Client: Which surface does this nanobody cover on the DUF2442 domain-containing protein from Kaistia?

Target: MKIDPVAIDAAVTKDALLVSLADGRELATPIDWFPRLVGATRAERENWQITGRGEALHWPDLGEDIAVASLLRIS

Starting binder: QVQLVETGGGLVQPGGSLKLSCAASGSSIRNYRVGWYRQAPGKQRELVATMLGSVVIYSEDSVKGRFTISRDNAKNTVYLQMNSLKPEDTAVYYCNANRGSDPGLNYWGQGTQVTVSS

Predicted structure:
Amino acid sequence: MKIDPVAIDAAVTKDALLVSLADGRELATPIDWFPRLVGATRAERENWQITGRGEALHWPDLGEDIAVASLLRIS
Amino acid sequence: QVQLVETGGGLVQPGGSLKLSCAASGSSIRNYRVGWYRQAPGKQRELVATMLGSVVIYSEDSVKGRFTISRDNAKNTVYLQMNSLKPEDTAVYYCNANRGSDPGLNYWGQGTQVTVSS
Repeated sequence: MKIDPVAIDAAVTKDALLVSLADGRELATPIDWFPRLVGATRAERENWQITGRGEALHWPDLGEDIAVASLLRIS
Repeated sequence: QVQLVETGGGLVQPGGSLKLSCAASGSSIRNYRVGWYRQAPGKQRELVATMLGSVVIYSEDSVKGRFTISRDNAKNTVYLQMNSLKPEDTAVYYCNANRGSDPGLNYWGQGTQVTVSS
């Protein structure tokens, strides 16, 4: 079985969603893929949680869930 | 455990430059969010700049264009290049390494004094 990606940190910039993985990979996905993040305030963008033991990111204020696997298929 | 040691502070005239270094030991900080903070006398510690991986994710408005955070993972070191220094930049500068997923992985250096005075 391939090693599952585990997110350990994230940030939202004006241009991208950044995700750091436990295995050392750094993912950058254009923010335009995530309209709820584009339209959010800085405080809302910064308020995220790692869920699914590192498999997903959740933004409670936005109701947004982003699976790490989805980021890997696109990047 | 990670230990952080800042160097490169000192006394400099307005308009001058300094480059701060933060050497990490014990473990690699390559997967850590890294940043520089500063605390002036009588003020709260404030965030100056931070990086996630190789990307600068925050820089305080008053230092944009003048200060540049960078890192060299091969040397396990974080830098702050400070140009066009002003008296209001006078503070103790602290290096930080942390991970957003784990509050227990949060390490601070002892700080290095930067004094900008004519």

Consultant: Mostly strands. With each chain numbered sequentially, binder CDR1 and CDR3 meet target I8, D9 and A10, while CDR2 reaches A11, L18, E26 and helical R42. All structures and binding effects here are computed, not measured.

Client: Would V55I+G100K be preferred over the starting baseline?

Consultant: No, they are predicted to bind alike. In CDR2, I55 rests on target L18 as valine does. In CDR3, K100 trades a backbone hydrogen bond to target D9 for one to E46's backbone, plus packing on W48.

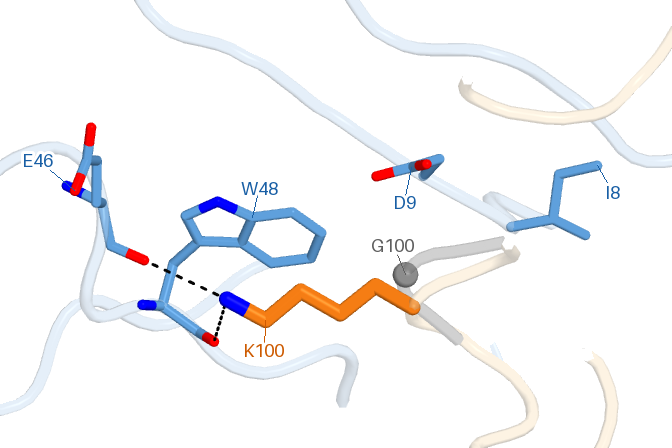
G100K near target D9, E46 and W48, with the old side chain gray, the new orange and the target blue. Dashes in these pictures mark polar contacts in a single prediction; some don't hold up in repeat predictions, and the text doesn't count them.

Client: Would swapping to N31G+G100K improve our hit?

Consultant: No, it's a lateral change in the models. G31 in CDR1 gives up packing on target I8, while K100 lies against D9 and W48. The effects may cancel, or both be small.

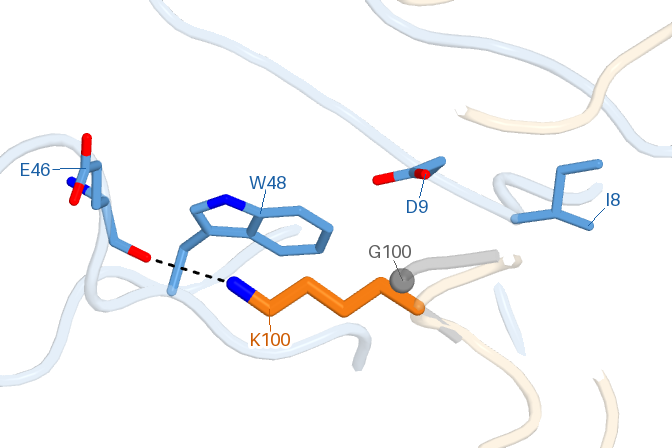
G100K near target I8, D9 and W48.

Client: What's the verdict on R30L+Y58I?

Consultant: Unfavourable, with much weaker predicted binding and no reliable pose. Baseline R30 only grazes target G24, whereas Y58 lies against R42. Losing an aromatic partner for that arginine may be costly.

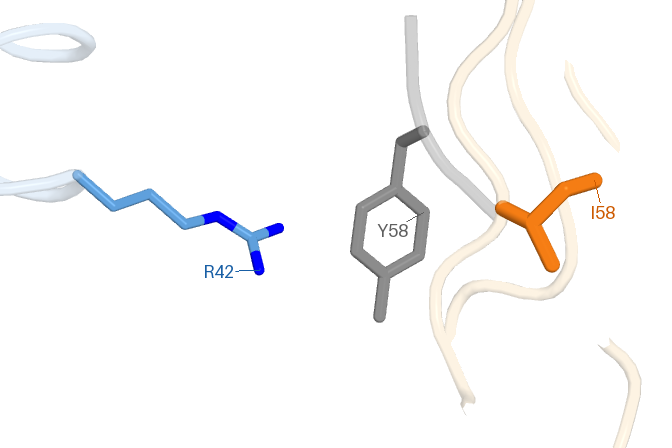
Y58I overlaid on the baseline pose, beside target R42.

Client: Should N31L+G100R be avoided?

Consultant: No, it boosts predicted binding and becomes the baseline. R100 replaces glycine's bond to target D9 with packing on D9 and W48 and a hydrogen bond to W48's backbone. L31 merely brushes I8, and binder L52 loses target L18. Arginine plausibly suits this acidic and aromatic site, though the mutations aren't separated.

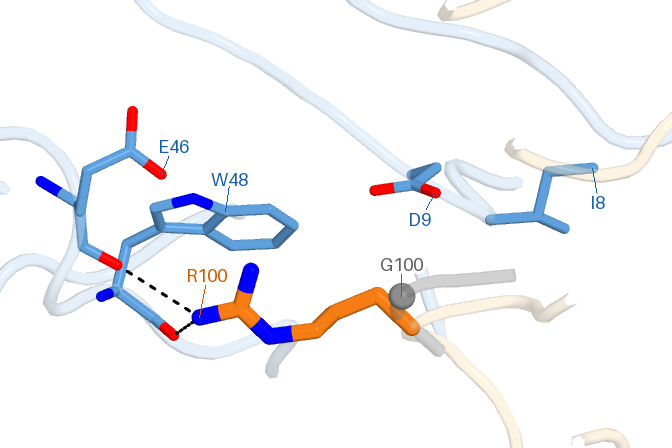
G100R near target D9 and W48.

Client: With S54Y+V55T+N98S, does the binder become less sticky?

Consultant: No, it is predicted to be stickier, so we keep all three. The contacts don't explain it well: position 54 loses its backbone bond to target E26, T55 still meets L18, and S98 still skims D9. Binder L52 regains target L18 but leaves A11.

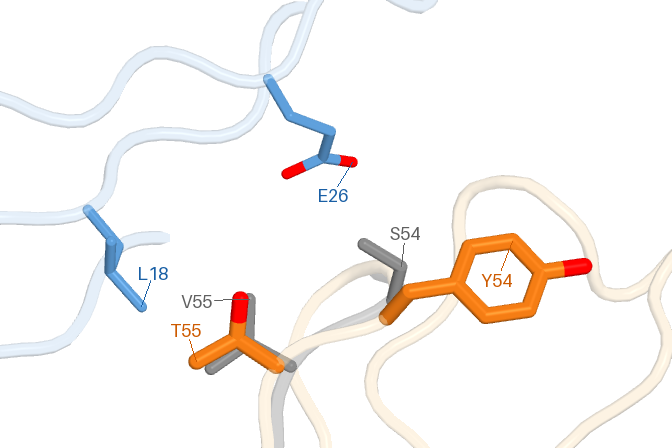
V55T and S54Y near target L18 and E26.

Client: Would L31N+S98N be preferred over that baseline?

Consultant: No, the baseline is expected to bind better. Position 31 stays loosely near target I8, A22 and G24, and 98 near D9. At least one reversion seems to matter despite such faint contacts.

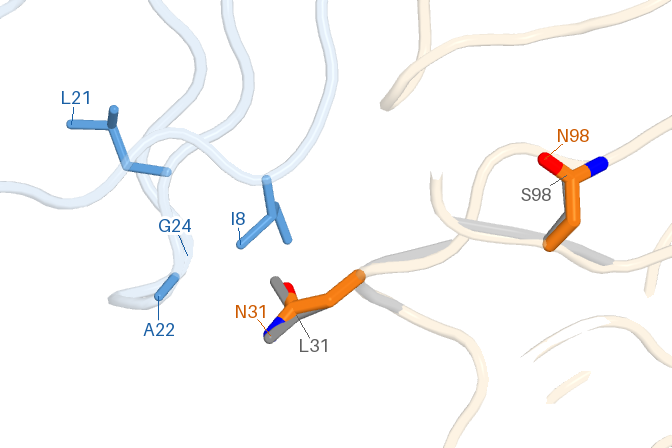
L31N and S98N, with target I8, L21, A22 and G24.

Client: Would L52A+R100I be an improvement?

Consultant: No, a large predicted setback, with no trustworthy pose. Alanine likely cannot fill binder L52's place against target D9, A10 and L18, and isoleucine cannot make a side-chain hydrogen bond at 100.

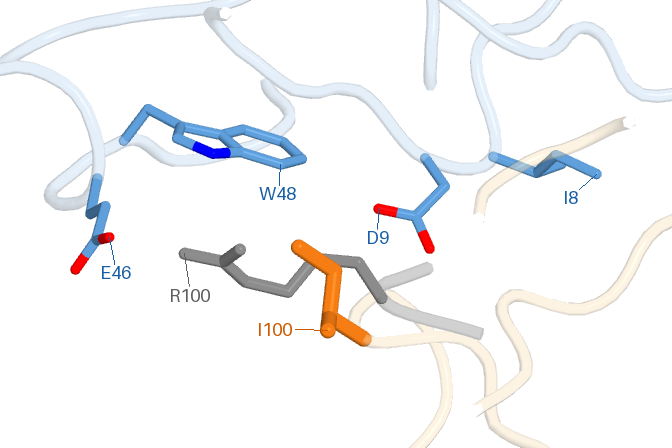
R100I overlaid on the baseline pose, near target D9 and W48.

Client: What's the verdict on G53S+Y58W+G104A?

Consultant: Favourable: predicted binding improves, making this the baseline. Binder S53, Y54 and T55 all gain backbone hydrogen bonds to target E26, and Y54 packs against it, suggesting a better-seated CDR2. W58 offers R42 a broader ring, while A104 makes no lasting contact. Credit can't be assigned individually.

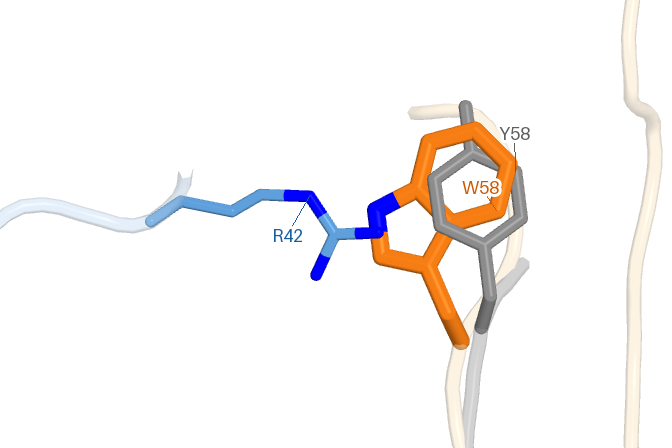
Y58W beside target R42.

Client: Should L52Q+Y54F be avoided?

Consultant: Yes, predicted binding drops sharply. Q52 hydrogen-bonds to target S20 but leaves L18, and F54 loses its hold on E26. A polar amide seems a poor substitute for hydrophobic packing.

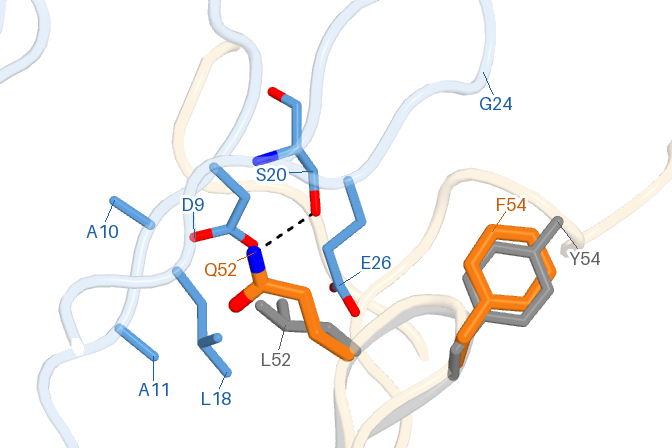
L52Q and Y54F near target L18, S20 and E26.

Client: Does Y54G+W58Y make the binder less sticky?

Consultant: Yes, in the models. Y58 still meets target R42, but G54 loses contact, and binder S53 and T55 lose their backbone bonds to E26. New bonds to E26, including a salt bridge from binder R30, apparently don't compensate. Glycine may loosen the loop.

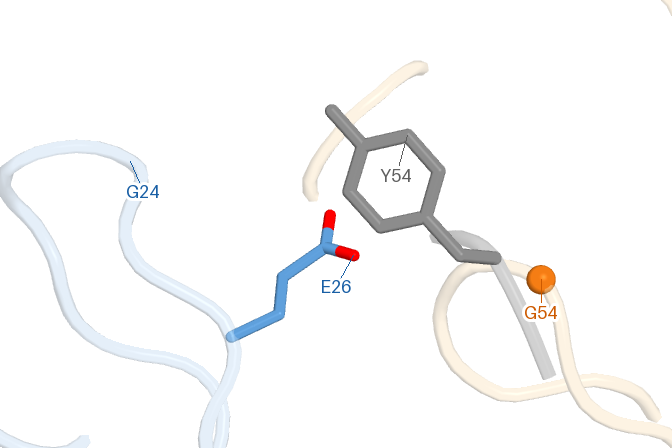
Y54G near target G24 and E26.

Client: Would T55D+W58F+R100Y be preferred?

Consultant: No, the baseline is predicted to bind far better, and the variant finds no convincing pose. Aspartate may repel target E26, which T55 hydrogen-bonds to. The ring facing R42 also shrinks, and the arginine by W48 goes.

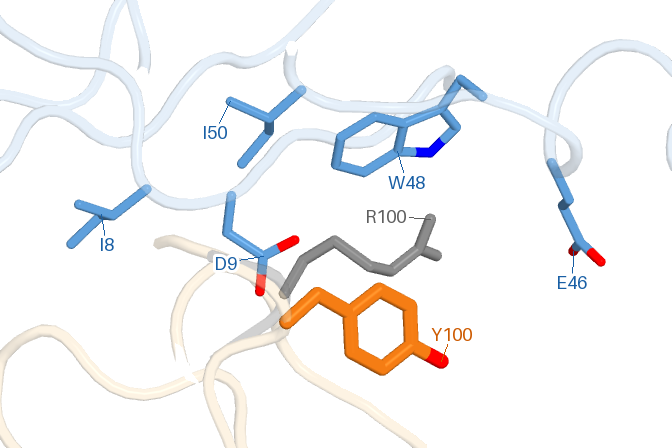
R100Y overlaid on the baseline pose, near target D9, W48 and I50.

Client: Would switching to L52V+T55A+R99W improve things?

Consultant: No, it's a major predicted setback. W99 packs on target I8 as arginine does, but the shorter V52 and A55 pull away from L18, and CDR2's backbone bonds to E26 disappear. That points toward the CDR2 mutations.

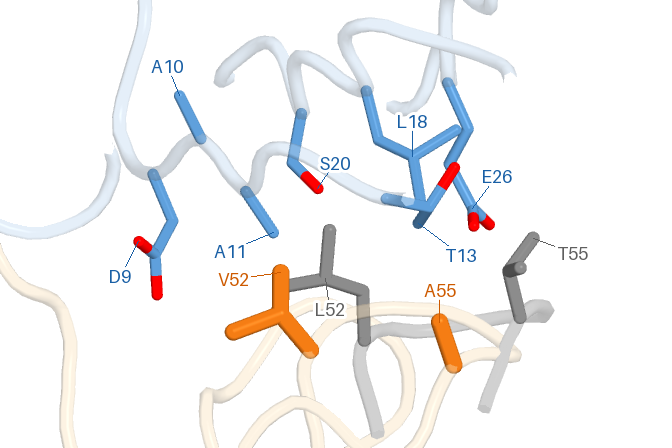
L52V and T55A near target A11, L18 and E26.

Client: And the verdict on L52N+R99T+R100D?

Consultant: Unfavourable, with far weaker computed binding and no dependable pose. The mutations remove the leucine on target L18 and the arginine on I8, and could put an acid beside D9. Any might contribute.

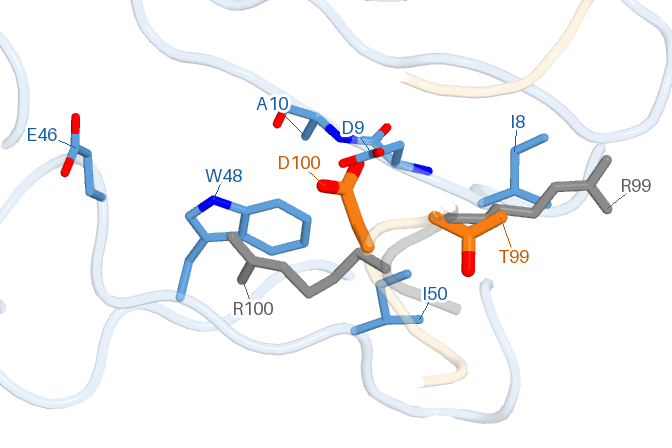
R100D and R99T overlaid on the baseline pose, near target I8, D9 and W48.

Client: Should we avoid R30H+S53L+R100E?

Consultant: Yes, predicted binding drops. H30 sits clear of the target, and L53 keeps the backbone bond to E26 while adding packing on S20 and G24. E100 retains arginine's packing but loses the bond to W48's backbone, and its charge may repel target D9.

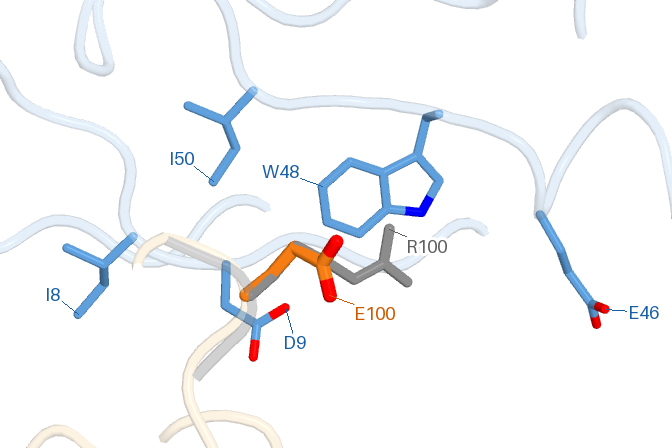
R100E near target D9, W48 and I50.

Client: Is L52N+T55M+S98Y less sticky?

Consultant: Yes, much less by prediction, without a credible pose. Asparagine replaces the leucine on target L18, methionine lacks threonine's hydroxyl for E26, and tyrosine adds bulk near D9. The cause can't be singled out.

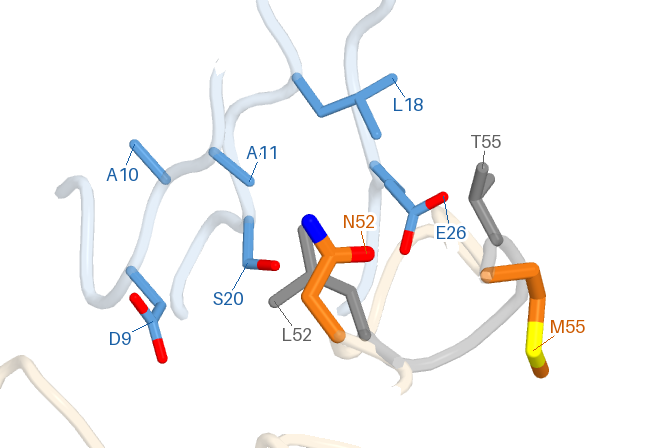
L52N and T55M overlaid on the baseline pose, near target L18 and E26.

Client: Would R33A+Y54F beat the baseline?

Consultant: No, the baseline is expected to bind far better. F54 preserves tyrosine's contacts with target E26, whereas A33 in CDR1 loses the salt bridge to D9 and the hydrogen bond to A10's backbone. R33A is the likelier cause.

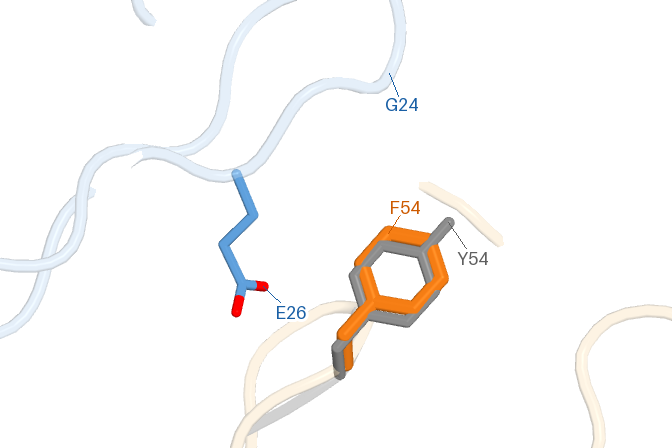
Y54F near target G24 and E26.

Client: Would L52E+S53R+S101L improve our hit?

Consultant: No, it's a severe setback in the models, and the pose is uncertain. E52 would bring negative charge near target D9 and hydrophobic L18. Larger residues at 53 and 101 might also disturb backbone bonds to target E26 and I8.

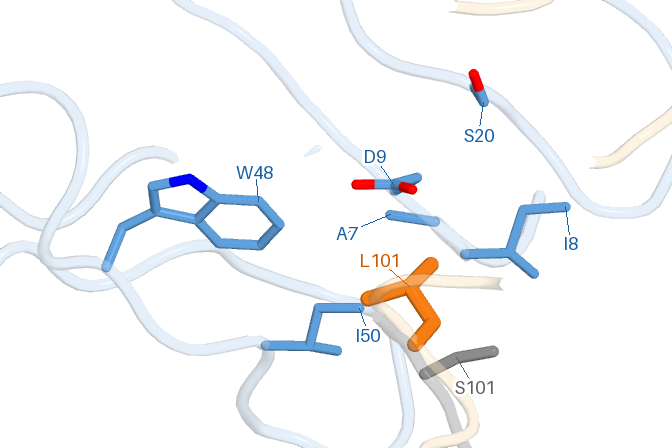
S101L overlaid on the baseline pose, near target I8, D9 and W48.

Client: Which design comes out best?

Consultant: The one carrying N31L+G53S+S54Y+V55T+Y58W+N98S+G100R+G104A, predicted to bind far better than the start, with a confidently modelled interface.

Final binder: QVQLVETGGGLVQPGGSLKLSCAASGSSIRLYRVGWYRQAPGKQRELVATMLSYTVIWSEDSVKGRFTISRDNAKNTVYLQMNSLKPEDTAVYYCNASRRSDPALNYWGQGTQVTVSS

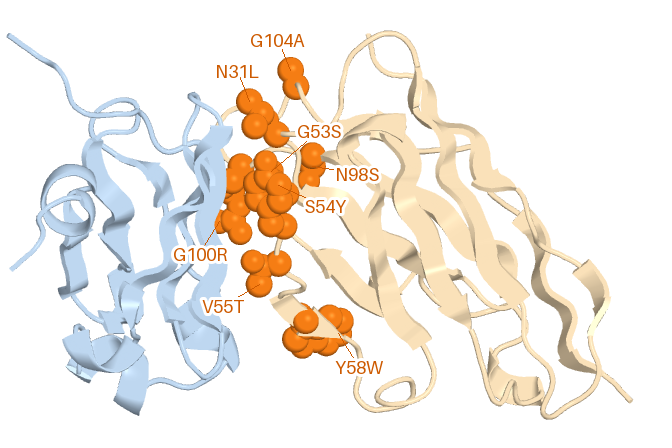
The final complex, target pale blue and binder pale orange, with side chains that differ from the start as orange spheres.

Client: So what does this target want from a binder?

Consultant: The predictions favor two arginines around target D9: binder R33 for the salt bridge, and R100 reaching W48 and I50. Binder L31, R99 and S101 cover target I8, with S101 pairing backbone to backbone. In CDR2, they favor leucine at 52 against target L18, S53, Y54 and T55 presenting their backbones to E26, and an aromatic at 58 against R42, tryptophan in the best design.

They argue against shortening L52 or making it polar, removing R33, putting glycine at 54, and placing acids at 52, 55 or 100, near the target's own. Because these mutations come in combinations, each single-position preference remains an inference.